# A minibinder for the organic hydroperoxide resistance transcriptional regulator

The target is the organic hydroperoxide resistance transcriptional regulator of Methylomusa anaerophila.

Target sequence: MKITGAISTSSLITKMALRIKAEINNAFQESGANITSEQWGVLKCLWRKEGISQSEIAEKVNKDKASVTRILDIMQKNKLITRCDDEHDRRSYRIYLTEEGKNLENKLKPVVQATIQRIYQNLDECELEVLQKLLLKLVKNGDDQ

Starting binder: SDQIDELEELVEANGYIIRNRDRYMRELMAAGFSEDEAKEVIQDMKSPYQERMFDIETDLLGI

Predicted starting complex, target first:
Amino acid sequence: MKITGAISTSSLITKMALRIKAEINNAFQESGANITSEQWGVLKCLWRKEGISQSEIAEKVNKDKASVTRILDIMQKNKLITRCDDEHDRRSYRIYLTEEGKNLENKLKPVVQATIQRIYQNLDECELEVLQKLLLKLVKNGDDQ
Amino acid sequence: SDQIDELEELVEANGYIIRNRDRYMRELMAAGFSEDEAKEVIQDMKSPYQERMFDIETDLLGI
Repeated sequence: MKITGAISTSSLITKMALRIKAEINNAFQESGANITSEQWGVLKCLWRKEGISQSEIAEKVNKDKASVTRILDIMQKNKLITRCDDEHDRRSYRIYLTEEGKNLENKLKPVVQATIQRIYQNLDECELEVLQKLLLKLVKNGDDQ
Repeated sequence: SDQIDELEELVEANGYIIRNRDRYMRELMAAGFSEDEAKEVIQDMKSPYQERMFDIETDLLGI
């Protein structure tokens, strides 16, 4: 049996996606932040605008409300966010950053940038551009891209 | 889809600068920039595109 079927383009793309997520999560842990890439997505929403609802966050990170609730519960336990009752809707609340949650932006953006640069360090600019164009062709081949 | 379309535009804009690097180097050095200064100018031309590509990438990491 040939081994070539075990190393295919799809397998390599999947392996790289998993590696990228793992490297980002490891870099967060090494920085002492103790957050996940999913929590990062929520933080990016809040760094742009605090006081948004849970439904707004769910829409922006493209996740269902149950998933966002679990992420927010963990972030609140870790003192990164607080929830405040919506003045106009008592069954809804708005999400705010704590001081620690605000301070993570300056700490973590450089960490993510350095990690991404390290992941791609074996490619030169031309190689990286070619890779980007090829991946865009694949992504746009599907509907609703 | 709007993020993917924007990403495609950013990749092309950044790529144009990469593909024309030798021409930009020649033009800048003829204008009096040192080699190191010219390299920095070219990187500064790319930086706004690269910064926006980084933002899009890190949004997608949250998915």

All structures and effects described here come from computation, not from experiment.

## The binder's helices and terminal loop

Relative to the starting design, V11F/R19E/D59Y is predicted to strongly disfavor complex formation. Originally, binder V11 rests against target Q132 and L136, R19 forms a salt bridge with target E129, and D59 pairs with target K44 and R48. The candidate cannot be placed reliably on the target, so crowding and lost charge pairing are only possible explanations.

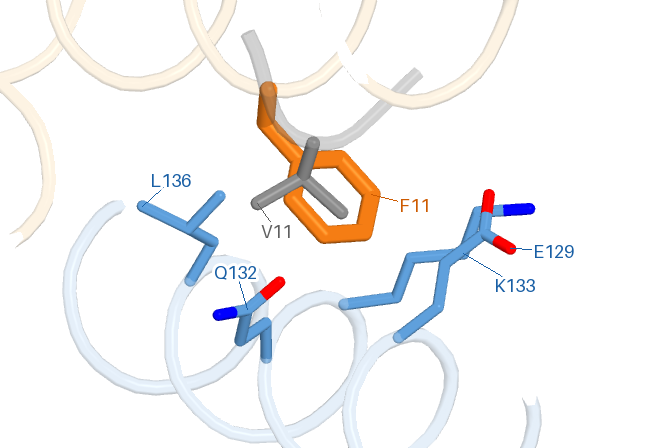
V11F near target E129, Q132, K133 and L136, with the old side chain in gray, the new one in orange and target residues in blue. Here and below, any dashes link polar atoms that lie close in one sampled model; the text follows the consensus of the predictions, so the two can differ.

With I4M/I18L/I63F, the binder's modelled hold becomes much looser. In helix 1, M4 keeps the contact with target V139 but loses K140, while L18 still meets target E125. In the terminal loop, F63 lies against target K21, I24, S37 and W40, whereas isoleucine made little contact. These added contacts do not rescue the combination.

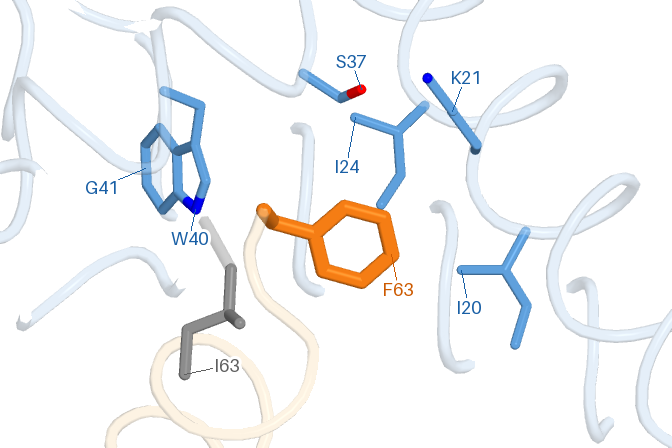
I63F near target K21, I24, S37 and W40, with the old binder laid onto the new pose.

Relative to the running best, still the starting design, E57S makes the predicted interaction much weaker. Binder E57, in helix 2, leans on target I116, and serine appears too short to do so. Binder F54 also loses I116, and D55 and T58 lose hydrogen bonds to target K44, suggesting that position 57 helps seat the helix.

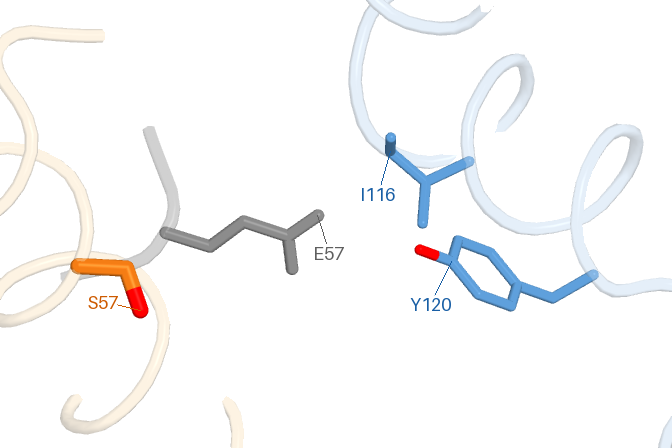
E57S beside target I116 and Y120.

Here I4W/I18Y/T58Y raises predicted binding. Binder W4 retains target V139 and K140 and adds a hydrogen bond to D143, while binder Y18 extends from target E125 to C126. Binder Y58 keeps threonine's contact with target W40, reaches K109 and V112, and hydrogen-bonds to E105. Aromatic rings with polar groups can both cover surface and bond to acidic residues, which may explain the gain, although no change is isolated. This candidate becomes the running best.

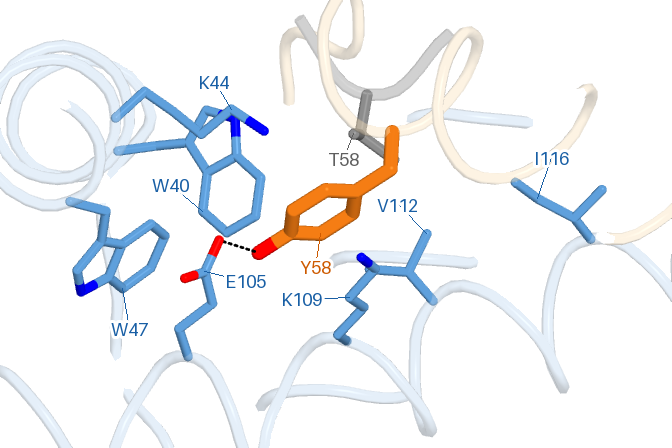
T58Y among target W40, K44, E105, K109 and V112.

## Helix 1 and the target's C-terminal stretch

Relative to the running best, E8D/Y18F/K46R is expected to disfavor complex formation. Binder D8 and R46 preserve the salt bridges to target K140 and E125, respectively. Binder F18, lacking the hydroxyl, loses target C126, and the distant binder Y58 loses its hydrogen bond to target E105. Even conservative changes can be costly in combination.

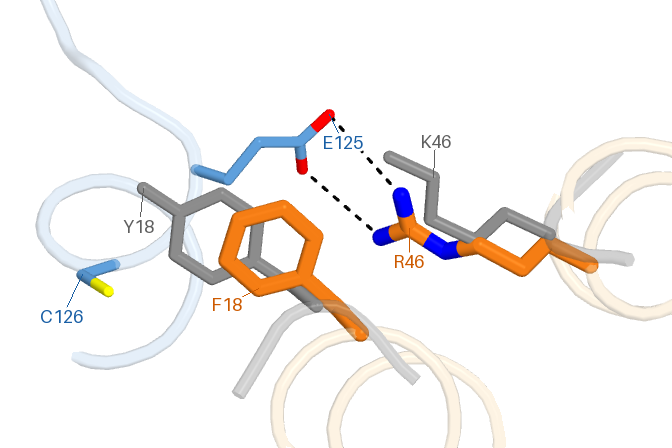
Y18F and K46R beside target E125 and C126.

The change W4K leaves the computed hold on the target much looser. Like tryptophan, lysine touches target V139, K140 and D143, and it replaces the hydrogen bond to D143 with a salt bridge. Charge pairing apparently cannot substitute for the broad ring, though binder E57 and Y58 also lose target I116 and E105, respectively.

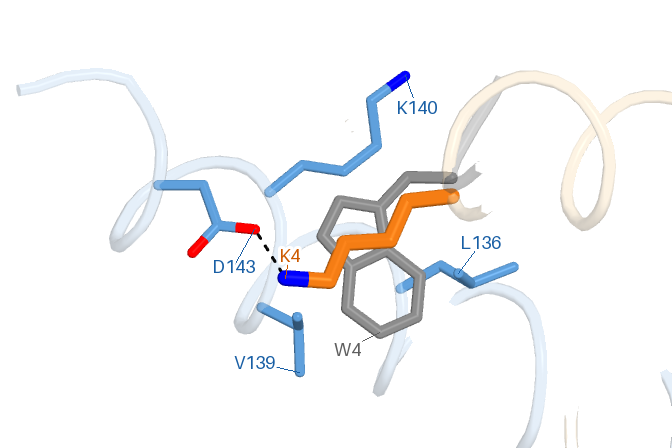
W4K near target V139, K140 and D143.

Compared with the running best, Y18D makes the modelled interaction much weaker. The binder's tyrosine covers target E125 and C126, whereas aspartate loses C126 and puts a negative charge beside E125. Repulsion and reduced coverage probably both contribute, and binder Y58 also parts from target E105.

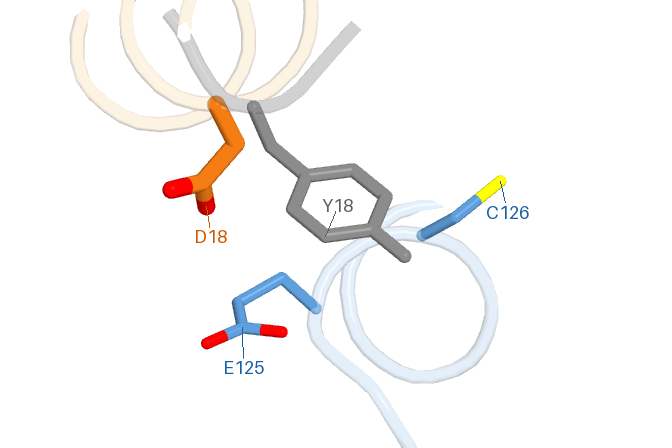
Y18D beside target E125 and C126.

Here V11T sharply lowers predicted binding. Binder V11 fits against target Q132 and K133, but threonine keeps only Q132. The side chains are similar in size, so exchanging a methyl for a hydroxyl may spoil a nonpolar contact with the lysine's carbon chain. Elsewhere, binder W4 shifts from target K140 toward L136.

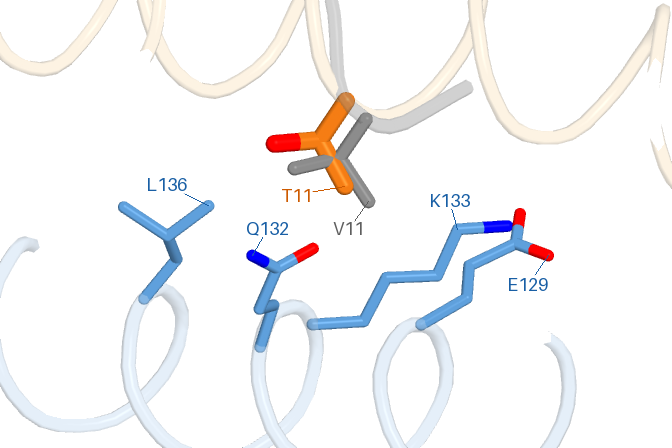
V11T near target Q132, K133 and L136.

Relative to the running best, N14S is predicted to disfavor complex formation. Binder N14 only grazes target E125, and serine makes no lasting contact. Binder W4 gains target L136 and binder E57 loses target I116, but the local contacts do not explain the result.

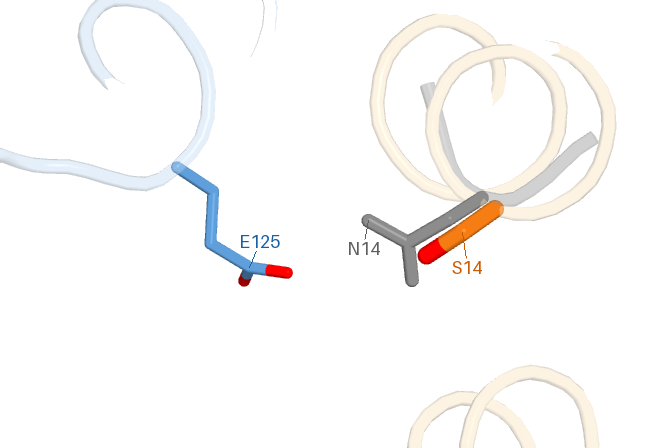
N14S near target E125.

With E8L/V11T/R19K, the expected hold is much looser. In the running best, binder E8 and R19 form salt bridges with target K140 and E129, while the candidate yields no trustworthy arrangement to compare. Leucine cannot form a salt bridge, and V11T is unfavorable alone, so either could contribute.

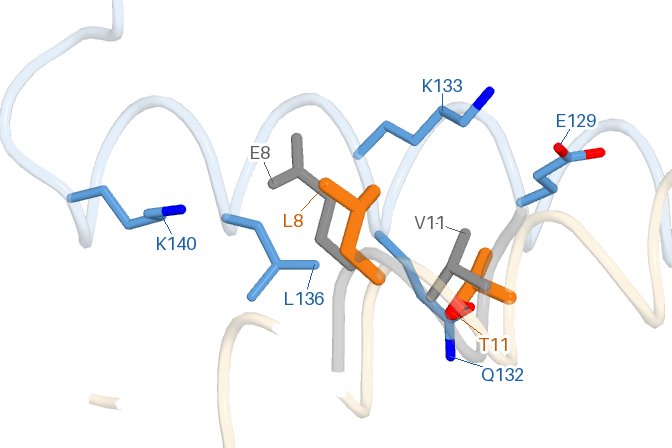
V11T and E8L near target Q132, K133, L136 and K140.

Against the running best, N14T makes the computed interaction much weaker. Threonine gives up only asparagine's marginal contact with target E125, yet binder contacts with target K140, I116 and E105 are lost elsewhere. A side chain branched near the backbone might disturb helix 1, but that would not account for serine, and the preference for asparagine remains unexplained.

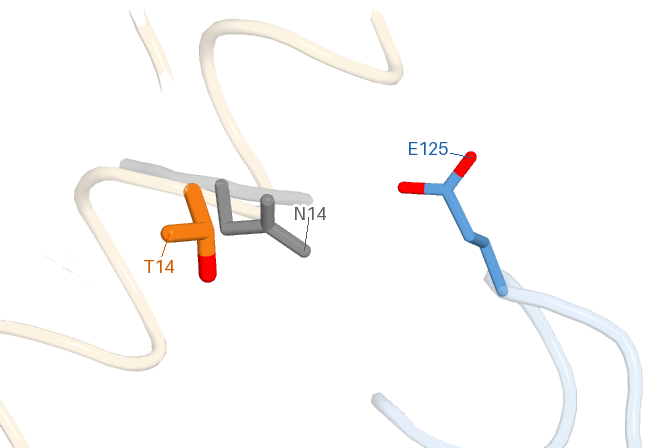
N14T near target E125.

## Both ends of the interface

Here E8V/Q50Y/I63M greatly lowers modelled binding. Binder V8 trades the salt bridge with target K140 for contact with L136, and position 50 stays peripheral. In the running best, binder I63 nestles against target F28, S37 and W40, whereas methionine finds no stable partner. Losses at either end could be responsible.

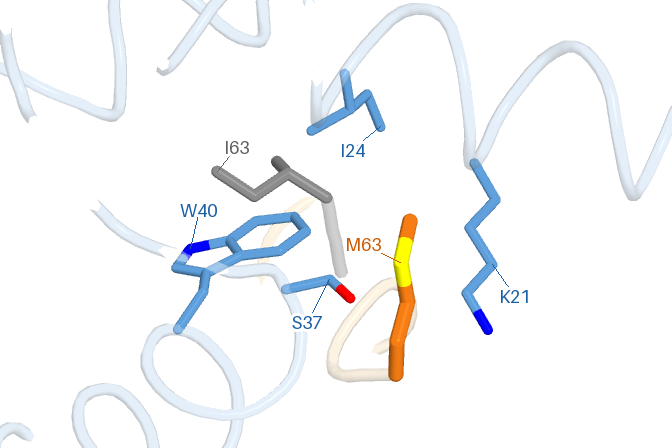
I63M near target K21, I24, S37 and W40, with the old binder laid onto the new pose.

Relative to the running best, W4I/N14Q/Y18R is expected to disfavor complex formation. Binder R18 keeps target E125 and C126 and adds a salt bridge to E129. However, binder I4 no longer reaches target D143, and Q14 has no consistent partner. The new charge pair seems insufficient to offset the losses.

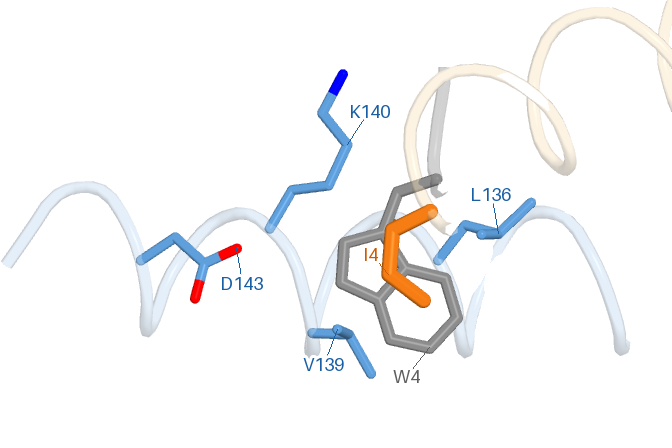
W4I near target V139, K140 and D143.

The change E57Y leaves the predicted hold about the same, and it is not carried forward. Tyrosine rests on target I116 just as glutamate does. Taken with the serine result, this suggests that binder position 57 needs enough length to reach I116 more than it needs a charge.

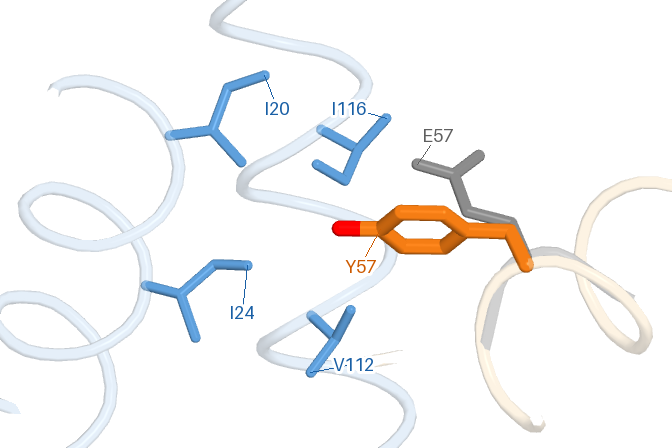
E57Y near target I24, V112 and I116.

Compared with the running best, W4V/D5R/R19K makes the modelled interaction much weaker. Binder V4 retains target V139 but loses K140 and D143, and reversing the charge at binder position 5 removes a salt bridge to K140. Binder K19 preserves the pairing with target E129, making the other changes the likelier causes.

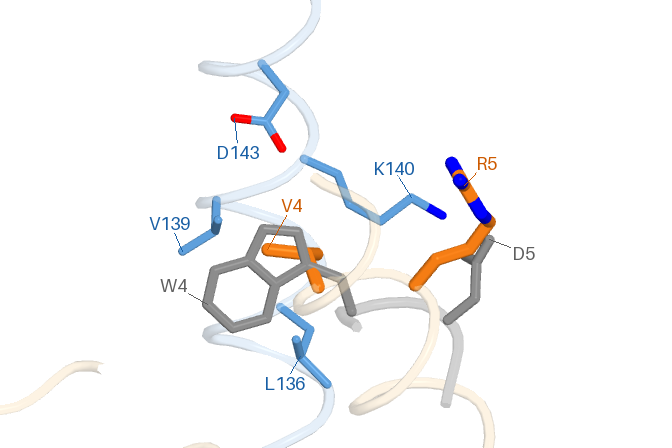
W4V and D5R near target V139, K140 and D143.

## The surface around target W40

Here Y58W raises predicted binding. Tryptophan keeps tyrosine's contacts with target W40, K109 and V112, along with the hydrogen bond to E105 and the backbone hydrogen bond to K44. It also reaches target W47 and L108. The larger ring probably fills this mostly nonpolar site better while still offering a hydrogen-bond donor. This candidate becomes the running best.

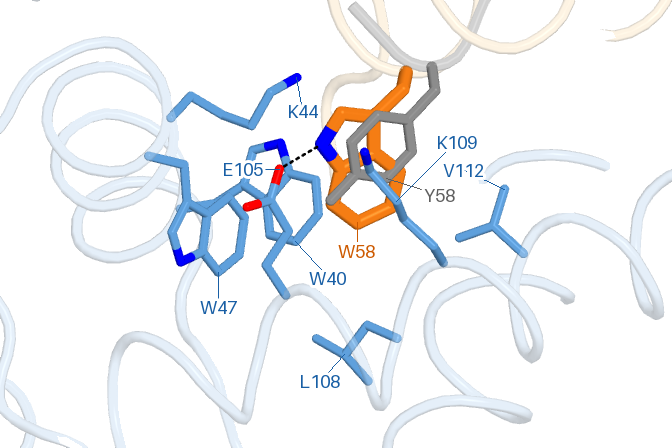
Y58W among target W40, W47, E105, L108, K109 and V112.

Relative to the running best, L61Y is computed to disfavor complex formation. Binder L61, in the terminal loop, sits against target I24, W40 and V112. Tyrosine loses V112 and the backbone hydrogen bond to W40, and nearby binder I63 loses target F28. The longer, more rigid side chain may displace the loop.

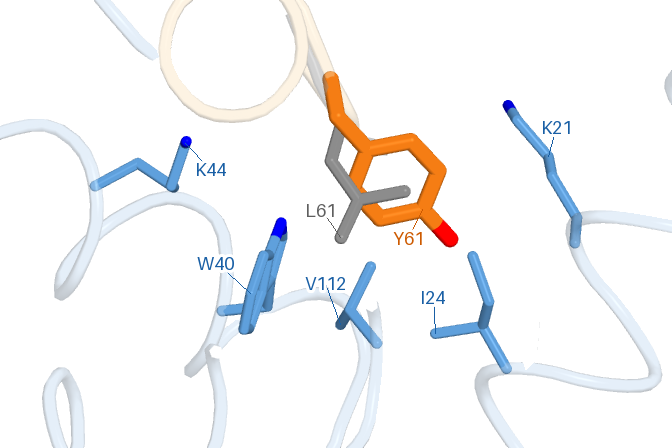
L61Y near target I24, W40 and V112.

## The whole interface

The best design overall carries I4W/I18Y/T58W. It has a confidently modelled interface and is predicted to bind far better than the starting design.

Final binder: SDQWDELEELVEANGYIYRNRDRYMRELMAAGFSEDEAKEVIQDMKSPYQERMFDIEWDLLGI

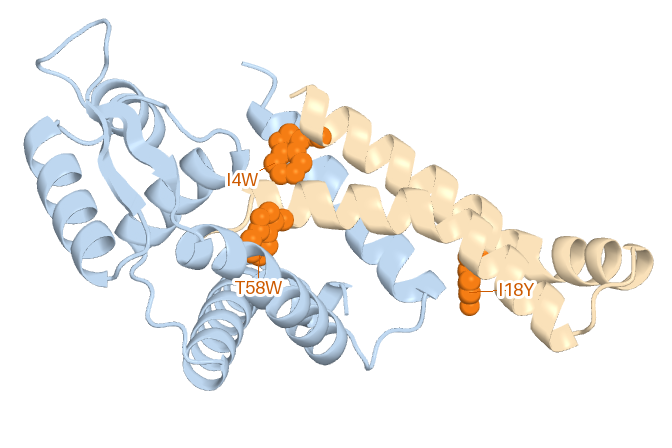
The final complex, with the target in pale blue, the binder in pale orange and the side chains changed by I4W/I18Y/T58W as orange spheres.

The predictions favor large aromatic side chains that donate hydrogen bonds at both ends of the interface: binder W4 against target V139, K140 and D143, and binder W58 among target W40, W47, E105, L108 and V112. They also favor tyrosine at binder position 18, nonpolar valine at 11, leucine at 61, and a side chain at 57 long enough to reach target I116. Binder N14 is preferred despite its scant contact. With less certainty, because the evidence comes from combined changes, they support keeping binder I63 and the salt bridges from binder D5 and E8 to target K140 and from binder R19 to target E129.

In the binder, the predictions argue against an acid at position 18, lysine at 4, threonine at 11, serine or threonine at 14, serine at 57 and tyrosine at 61.